# Designing a nanobody against a PqqD family chaperone

The target is a PqqD family chaperone of lasso peptide biosynthesis, from Streptomyces.

Target sequence: MTMTLRPGVVTADTEYGMALLDQNSGEYFTLNPTAALIVRTLLDGTSRQQAVTTLTDRYDVTAEQVQEDITRILQELHAARLLAA

Starting nanobody, numbered sequentially along its chain: QVQLVESGGGLVQAGGSLRLSCAASGRTESIQLMGWFRQAPGKEREIVGAILARDDRTYYADSVRGRVTISRDYAQNTVYLQMNSLKPEDTAVYYCAAYVPPRGSGYSLRKFDLYWGQGTQVTVSS

Predicted complex (target, then binder):
């Protein structure tokens, strides 16, 4: 499964994470550093399982922690209507 | 806790220029982004552009790209929207907005609070 943002959502990498501006609503969001890493990985077209492997191989985190973070971040992005249908 | 006052609107001929100002007061140190929006009659409010408080990086909507410039005066907490080559379709009420981080922490995704000015009318005659 590939995560895709809604058309009109503009992103920018920041020193502390990622900023998102929804051009449709004018709403502005930031992702904390952990969330930004996960979102970048998923936007690169990787599966959830590949994202878990990539992050656990590269950073000092457990697979369980990554899975929980992915679930929470996807729920937050969905609730904010930032994900494509 | 943030108050915004727009000024500089008015009637201008097509092809002309106009500079809007937005003076911010209150807890202005909390503002991380300033934006300009507009709402034409019968249309939804749309973003025109924005400027980051930290490094003055700007964003412009495609509909106005190349015709507008957003700048800041730090000493007066004022943001400007310079509009050139104005067209009748630029006729709208223009609003200044300030983006302030919400209180608290712990969320992975944080939605910023928006503070709005009352707007200033820009009318471009043909």
């Amino acid at each position: 499964m590939t995560m895709t943002l809604r058309p009109g959502v503009v992103t920018a990498d920041t020193e502390y994470g990622m900023a998102l501006l929804d051009q449709n609503s004018g709403e502005y969001f930031t992702l904390n550093p952990t969330a930004a890493l996960i979102v970048r990985t998923l936007l690169d077209g990787t599966s959830r399982q590949q994202a878990v492997t990539t992050l656990t191989d590269r950073y000092d985190v457990t697979a369980e922690q990554v899975q929980e973070d992915i679930t929470r971040i996807l729920q937050e992005l969905h609730a904010a209507r930032l994900l494509a249908a | 806790q943030v108050q915004l006052v727009e000024s500089g609107g008015g009637l201008v001929q097509a092809g002309g220029s106009l500079r809007l100002s937005c003076a911010a007061s209150g807890r202005t140190e909390s503002i991380q982004l300033m934006g300009w929006f507009r709402q034409a009659p019968g249309k939804e409010r749309e973003i025109v552009g924005a400027i980051l408080a930290r490094d003055d990086r700007t964003y412009y909507a495609d509909s106005v790209r190349g015709r507008v410039t957003i700048s800041r005066d730090y000493a007066q907490n004022t943001v400007y929207l310079q509009m050139n080559s104005l067209k009748p379709e630029d006729t709208a009420v223009y609003y200044c907005a300030a983006y302030v981080p919400p209180r608290g922490s712990g969320y992975s995704l944080r939605k910023f609070d928006l503070y709005w000015g009352q707007g200033t009318q820009v009318t471009v005659s043909s």

All structures and binding outcomes here are computational estimates, and none has been measured.

## Trial 1

Problem: Determine whether predicted binding rises after R57->H + Y99->F, in CDR2 and CDR3, with the starting nanobody as the reference.

Solution: No, it falls sharply, and the model cannot place the binder reliably. In the reference, binder R57 has no stable contact, while Y99 rests against target Y28 and hydrogen-bonds to the backbone of target G26. Phenylalanine lacks the hydroxyl that probably makes this bond, though the mutations cannot be judged separately. Both are discarded.

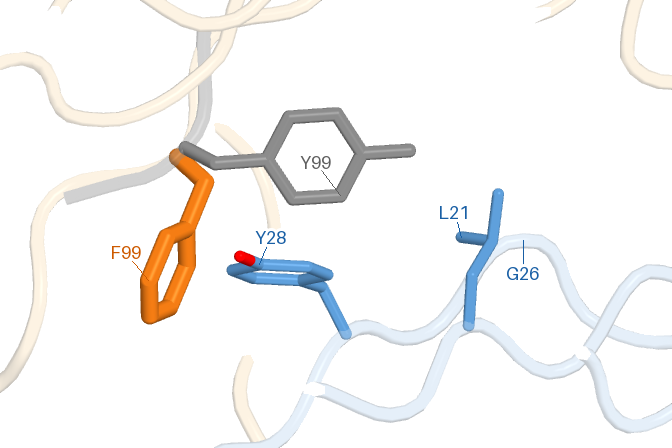
Y99->F laid onto the reference pose near target L21, G26 and Y28, with the old side chain gray, the new one orange and the target's residues blue. Dashes in these pictures mark polar contacts in a single prediction; only those that persist from model to model count as bonds in the text.

## Trial 2

Problem: Is the nanobody predicted to bind worse than the reference after Y107->E in CDR3?

Solution: Yes, much worse, with no dependable pose. Binder Y107 only grazes target N32 and E76, so there is little contact to lose. More likely, the new negative charge is repelled by E76. The reference stands.

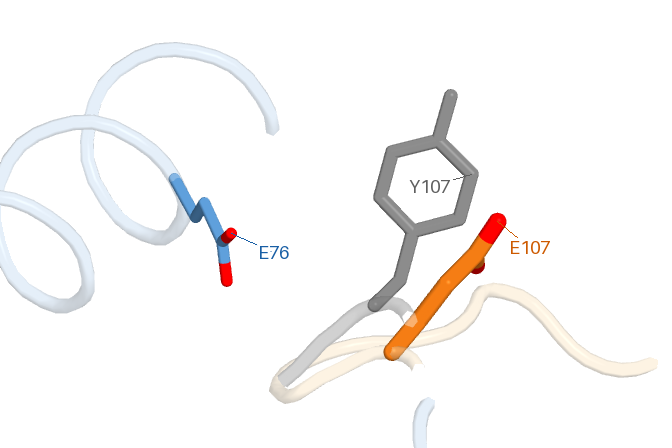
Y107->E beside target E76.

## Trial 3

Problem: Tag the predicted binding of the CDR3 variant K111->I + F112->W as better, worse or a tie.

Solution: Far worse, and no convincing complex emerges. Binder K111 lies against target E27 and F29 and forms a salt bridge with E27, which isoleucine cannot make. Binder F112 pairs its backbone with target Y28 and packs against Y28 and T30, where tryptophan may be too bulky. Either could be responsible, and neither is kept.

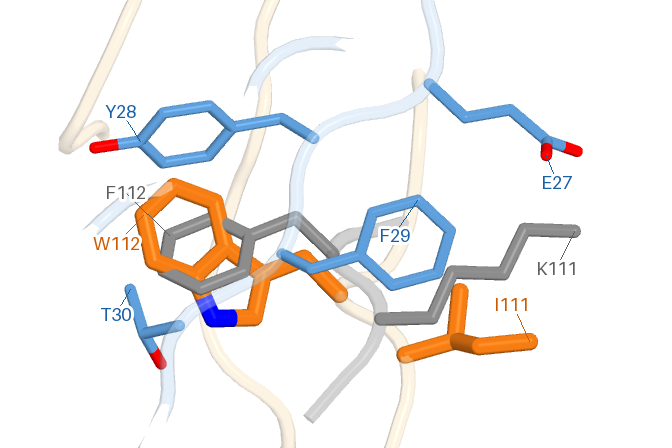
K111->I + F112->W laid onto the reference pose, with target E27, Y28, F29 and T30.

## Trial 4

Problem: Is predicted binding preserved, improved or reduced following L109->F in CDR3?

Solution: Greatly reduced, leaving the pose uncertain. Binder L109 nestles among target F29, L31, E76, L77 and L82, a mostly hydrophobic pocket between strand and helix. A larger, rigid ring may be hard to seat there with the surrounding loop as it stands. Leucine stays.

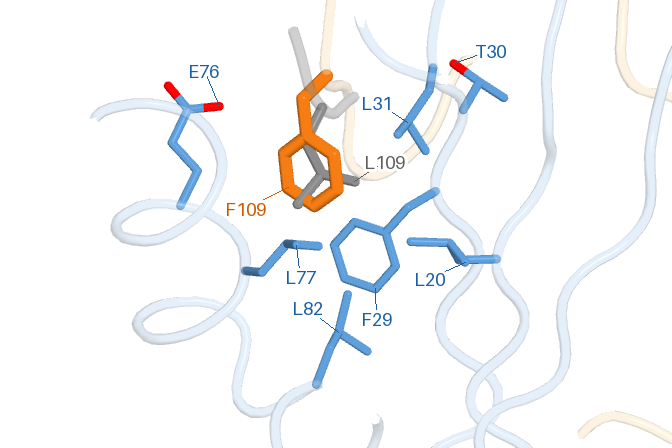
L109->F among target L20, F29, T30, L31, E76, L77 and L82.

## Trial 5

Problem: Will R110->I in CDR3 let the modelled binder engage the target more strongly?

Solution: Yes, much more strongly. Binder position 110 keeps its backbone hydrogen bond with target T30, and binder R57 gains a bond to the backbone of target D13. The unchanged local contact does not explain the gain, but beta-branched isoleucine favors an extended backbone and may steady the pairing with the target's strand. This variant becomes the reference.

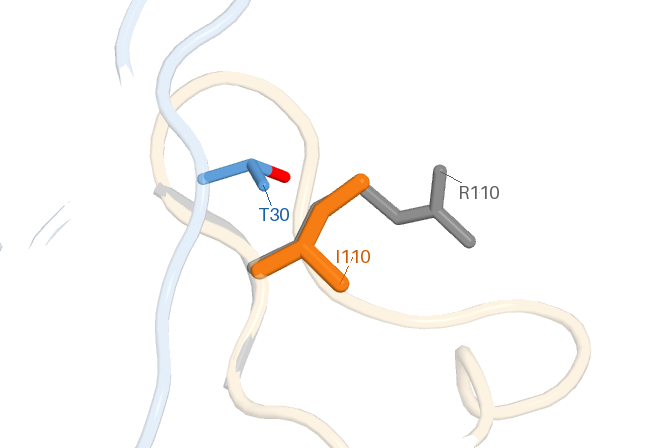
R110->I beside target T30.

## Trial 6

Problem: In the model, does L33->M + F112->L, in CDR1 and CDR3, tighten or loosen the complex?

Solution: It loosens the complex. Binder M33 still touches target Y28 and also reaches L21, while L112 keeps the backbone bond to Y28 and the packing on Y28 and T30. Elsewhere, binder L52, Y59 and S108 gain contacts, and I47 loses target Q23. These shifts do not explain the decline, though leucine may cover the strand less well than a flat ring. The reference stands.

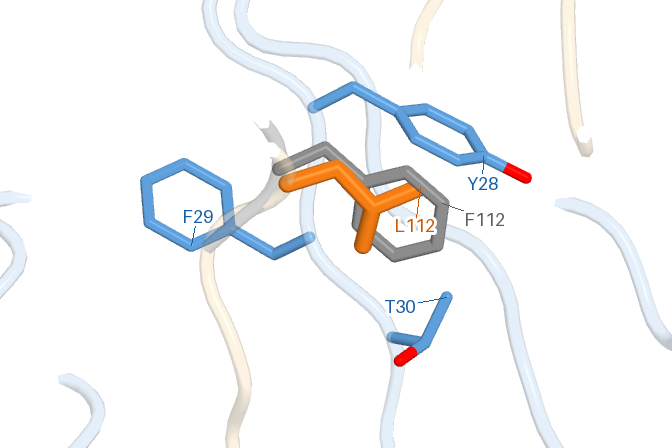
F112->L against target Y28, F29 and T30.

## Trial 7

Problem: Determine whether predicted binding rises after L109->I + F112->L in CDR3.

Solution: No, it falls steeply. Binder I109 remains in the pocket but no longer reaches target L82, and L112 keeps its position's contacts. Binder R54 loses target Y16 and Y59 loses its hydrogen bond to Q23, although Y59 and Y107 gain some packing. Isoleucine's earlier branch may fit the pocket poorly, but F112->L could share the blame. Both are dropped.

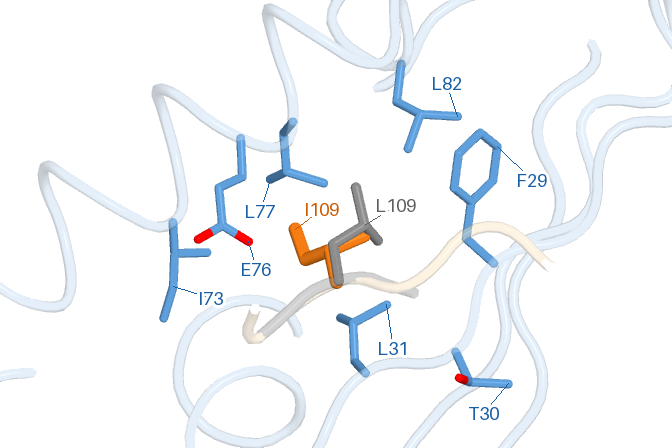
L109->I among target F29, T30, L31, I73, E76, L77 and L82.

## Trial 8

Problem: Does L109->G in CDR3 make the nanobody a worse predicted binder than the reference?

Solution: Yes, far worse, and the model finds no trustworthy pose. Glycine has no side chain to fill the pocket lined by target F29, L31, L77 and L82, and it makes the loop more flexible. Burying binder L109 therefore appears central to the interface, and it stays.

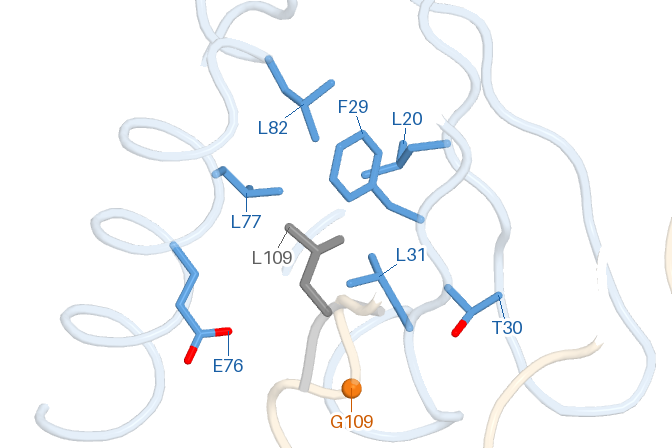
L109->G among target L20, F29, T30, L31, E76, L77 and L82.

## Trial 9

Problem: Tag the predicted binding of the CDR3 variant F112->P as better, worse or a tie.

Solution: Much worse, with no reliable placement. Binder F112 pairs its backbone with target Y28. Proline lacks an amide hydrogen and restricts backbone shape, so it probably disrupts this pairing, besides removing the ring that lies on target Y28 and T30. The reference is unchanged.

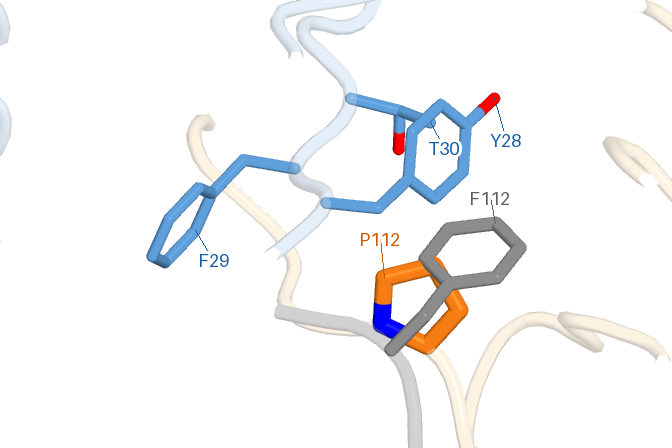
F112->P beside target Y28, F29 and T30.

## Trial 10

Problem: Is predicted binding preserved, improved or reduced following L52->I + L114->R, in CDR2 and CDR3?

Solution: Improved. Binder L114 only brushes target G26, whereas R114 hydrogen-bonds to the backbone of S25 and G26. Arginine's long reach and hydrogen donors suit exposed carbonyls. Binder position 52 gives up a faint contact with target Y28, and F112 gains packing on F29. The new bonds are a plausible cause, but neither mutation is tested alone. Both enter the reference.

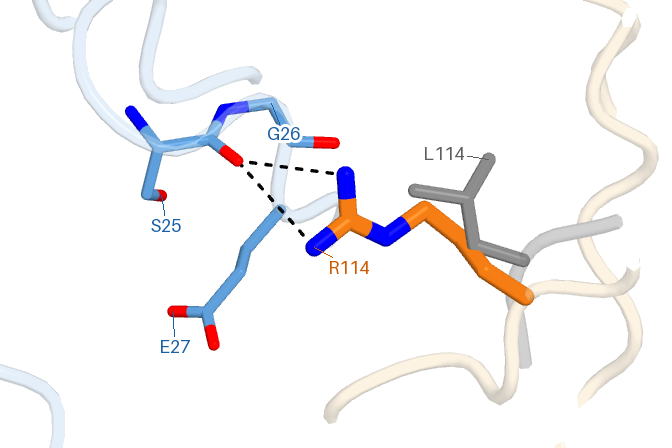
L114->R near target S25, G26 and E27.

## Trial 11

Problem: Will I110->Q + F112->Y in CDR3 let the modelled binder engage the target more strongly?

Solution: No, far less strongly. The backbone bonds to target T30 and Y28 survive, and binder S108 gains a hydrogen bond to target R72, but Y112 no longer packs on target F29. Glutamine may steady the strand less well than isoleucine, or tyrosine's hydroxyl may shift the ring. The effects cannot be separated, and neither mutation is kept.

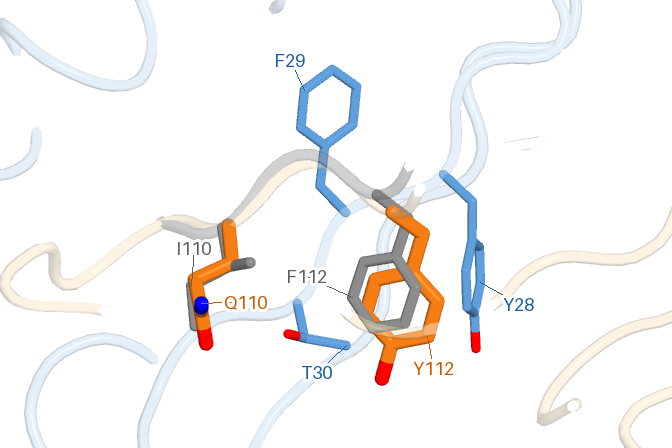
I110->Q + F112->Y along target Y28, F29 and T30.

## Trial 12

Problem: In the model, does L33->M in CDR1 tighten or loosen the complex?

Solution: Neither; the modelled binding is about the same. Binder M33 packs on target Y28 just as leucine does, so either hydrophobic side chain seems adequate. This points to F112->L as the likelier liability in trial 6, although the reference has since changed. Leucine is retained.

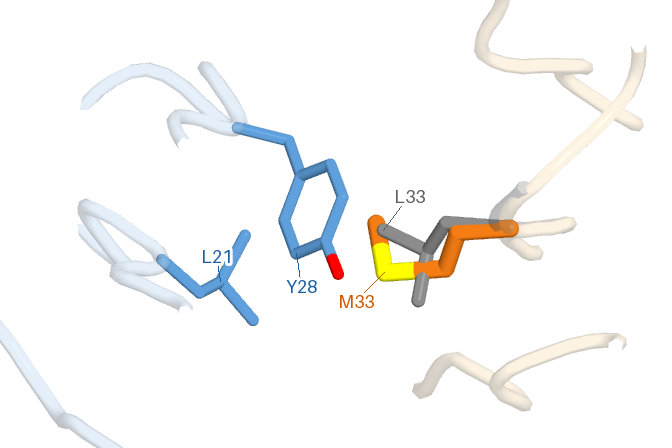
L33->M near target L21 and Y28.

## Trial 13

Problem: Determine whether predicted binding rises after Y107->G in CDR3.

Solution: Yes, it rises. Binder Y107 packs on target E76 in the reference, while G107 merely skims N32, and binder S108 loses its backbone bond to E76. Lost contacts do not account for a gain, but glycine may relieve crowding or let the loop turn more easily. The result also suggests that glutamate's problem in trial 2 is its charge rather than the missing ring. This variant becomes the reference.

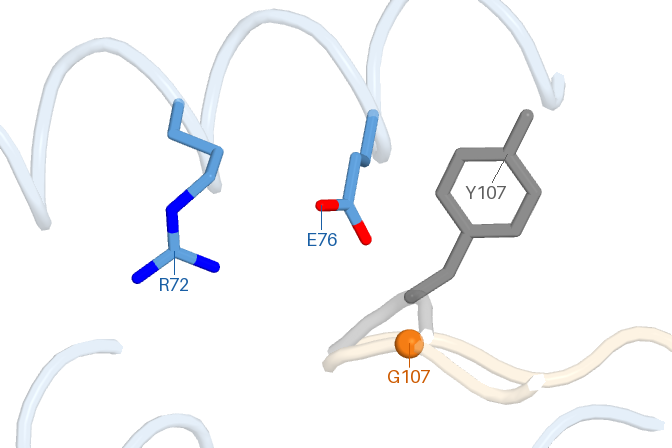
Y107->G near target R72 and E76.

## Trial 14

Problem: Is the nanobody predicted to bind worse than the reference after S108->D + L109->F in CDR3?

Solution: No, it binds about the same. Binder D108 keeps the backbone bond with target N32, packs on A35 and I73, and trades a hydrogen bond to R72 for a salt bridge, but sits near the like charge of E76. Binder F109 fills the pocket and also reaches target A80, while losing the backbone bond to E76. Unlike in trial 4, the ring is tolerated, perhaps because of D108 or intervening mutations such as Y107->G. The reference stands.

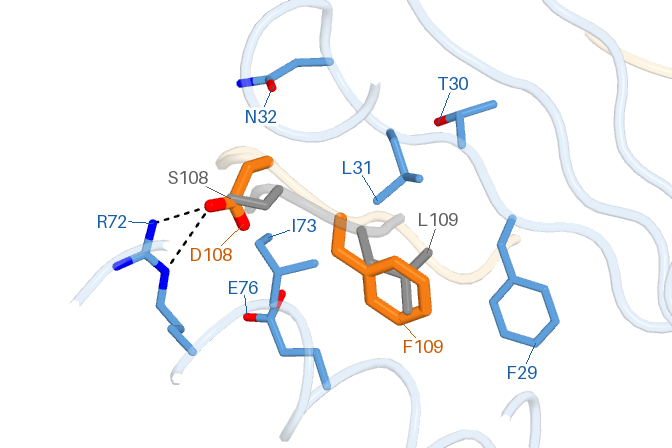
S108->D + L109->F among target F29, T30, L31, N32, R72, I73 and E76.

## Trial 15

Problem: Tag the predicted binding of the CDR3 variant F112->R as better, worse or a tie.

Solution: Far worse. Binder R112 keeps its backbone bond and packing at target Y28 and adds a hydrogen bond to T30, but loses F29. Binder Y59 and R114 also lose their packing on target L21 and G26, respectively. A flexible, charged side chain seems a poor substitute for a nonpolar ring here. Phenylalanine stays.

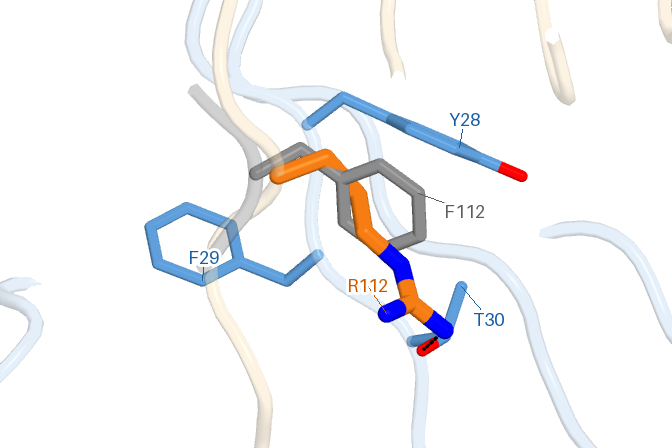
F112->R against target Y28, F29 and T30.

## Trial 16

Problem: Is predicted binding preserved, improved or reduced following Q32->D in CDR1?

Solution: Preserved. Binder Q32 has no lasting contact, whereas D32 touches and hydrogen-bonds to target Y28. The cost of drawing a carboxylate away from water may offset that bond. The mutation is not carried forward.

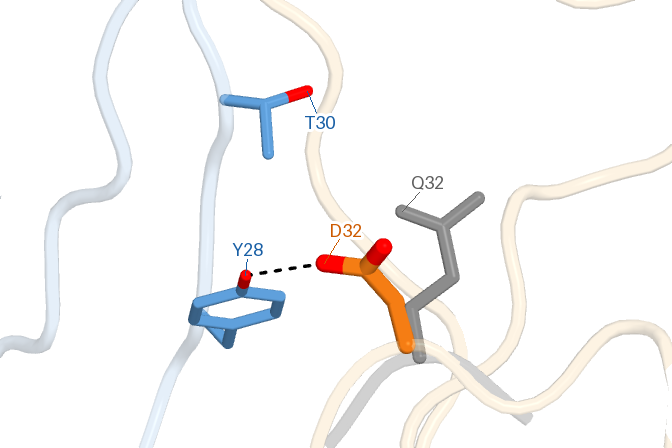
Q32->D near target Y28 and T30.

## The final design

The best design overall comes from trial 13 and carries L52->I + Y107->G + R110->I + L114->R. It has a confidently modelled interface and is predicted to bind far better than the starting nanobody.

Final sequence: QVQLVESGGGLVQAGGSLRLSCAASGRTESIQLMGWFRQAPGKEREIVGAIIARDDRTYYADSVRGRVTISRDYAQNTVYLQMNSLKPEDTAVYYCAAYVPPRGSGGSLIKFDRYWGQGTQVTVSS

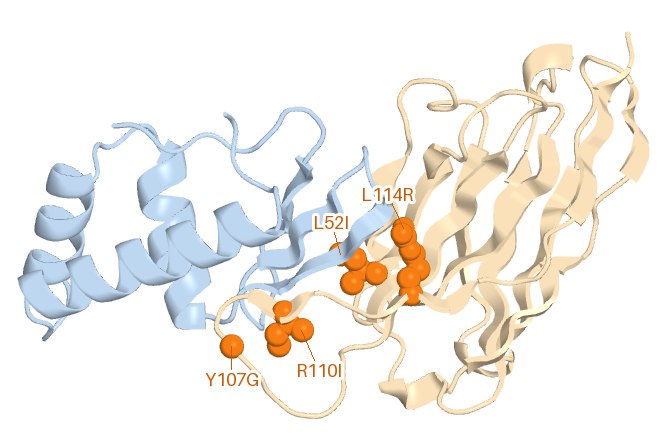
The final complex, with the target pale blue, the binder pale orange and the side chains that differ from the start as orange spheres.

## What this target wants

The predictions favor a CDR3 that pairs its backbone, at binder positions 108, 110 and 112, with target N32, T30 and Y28. Along this stretch they favor leucine at 109 to fill the hydrophobic pocket, isoleucine at 110, and phenylalanine at 112 to lie across the strand. Glycine does best at 107, while serine at 108 bonds to target R72.

Around this core, the favored design keeps binder K111 paired with target E27, and Y99 and R114 bonded to the target backbone around G26. Leucine or methionine at binder position 33 covers target Y28. In CDR2, R54 pairs with target E15, R57 bonds to the D13 backbone, and Y59 joins framework I47 against target L21 and Q23.

The predictions disfavor glutamate at binder position 107, an empty pocket at 109, and proline or arginine at 112. Every variant that replaces F112 fares worse, though several carry a second mutation, and phenylalanine at 109 is tolerated in only one setting. Extra contacts alone are no assurance of stronger predicted binding.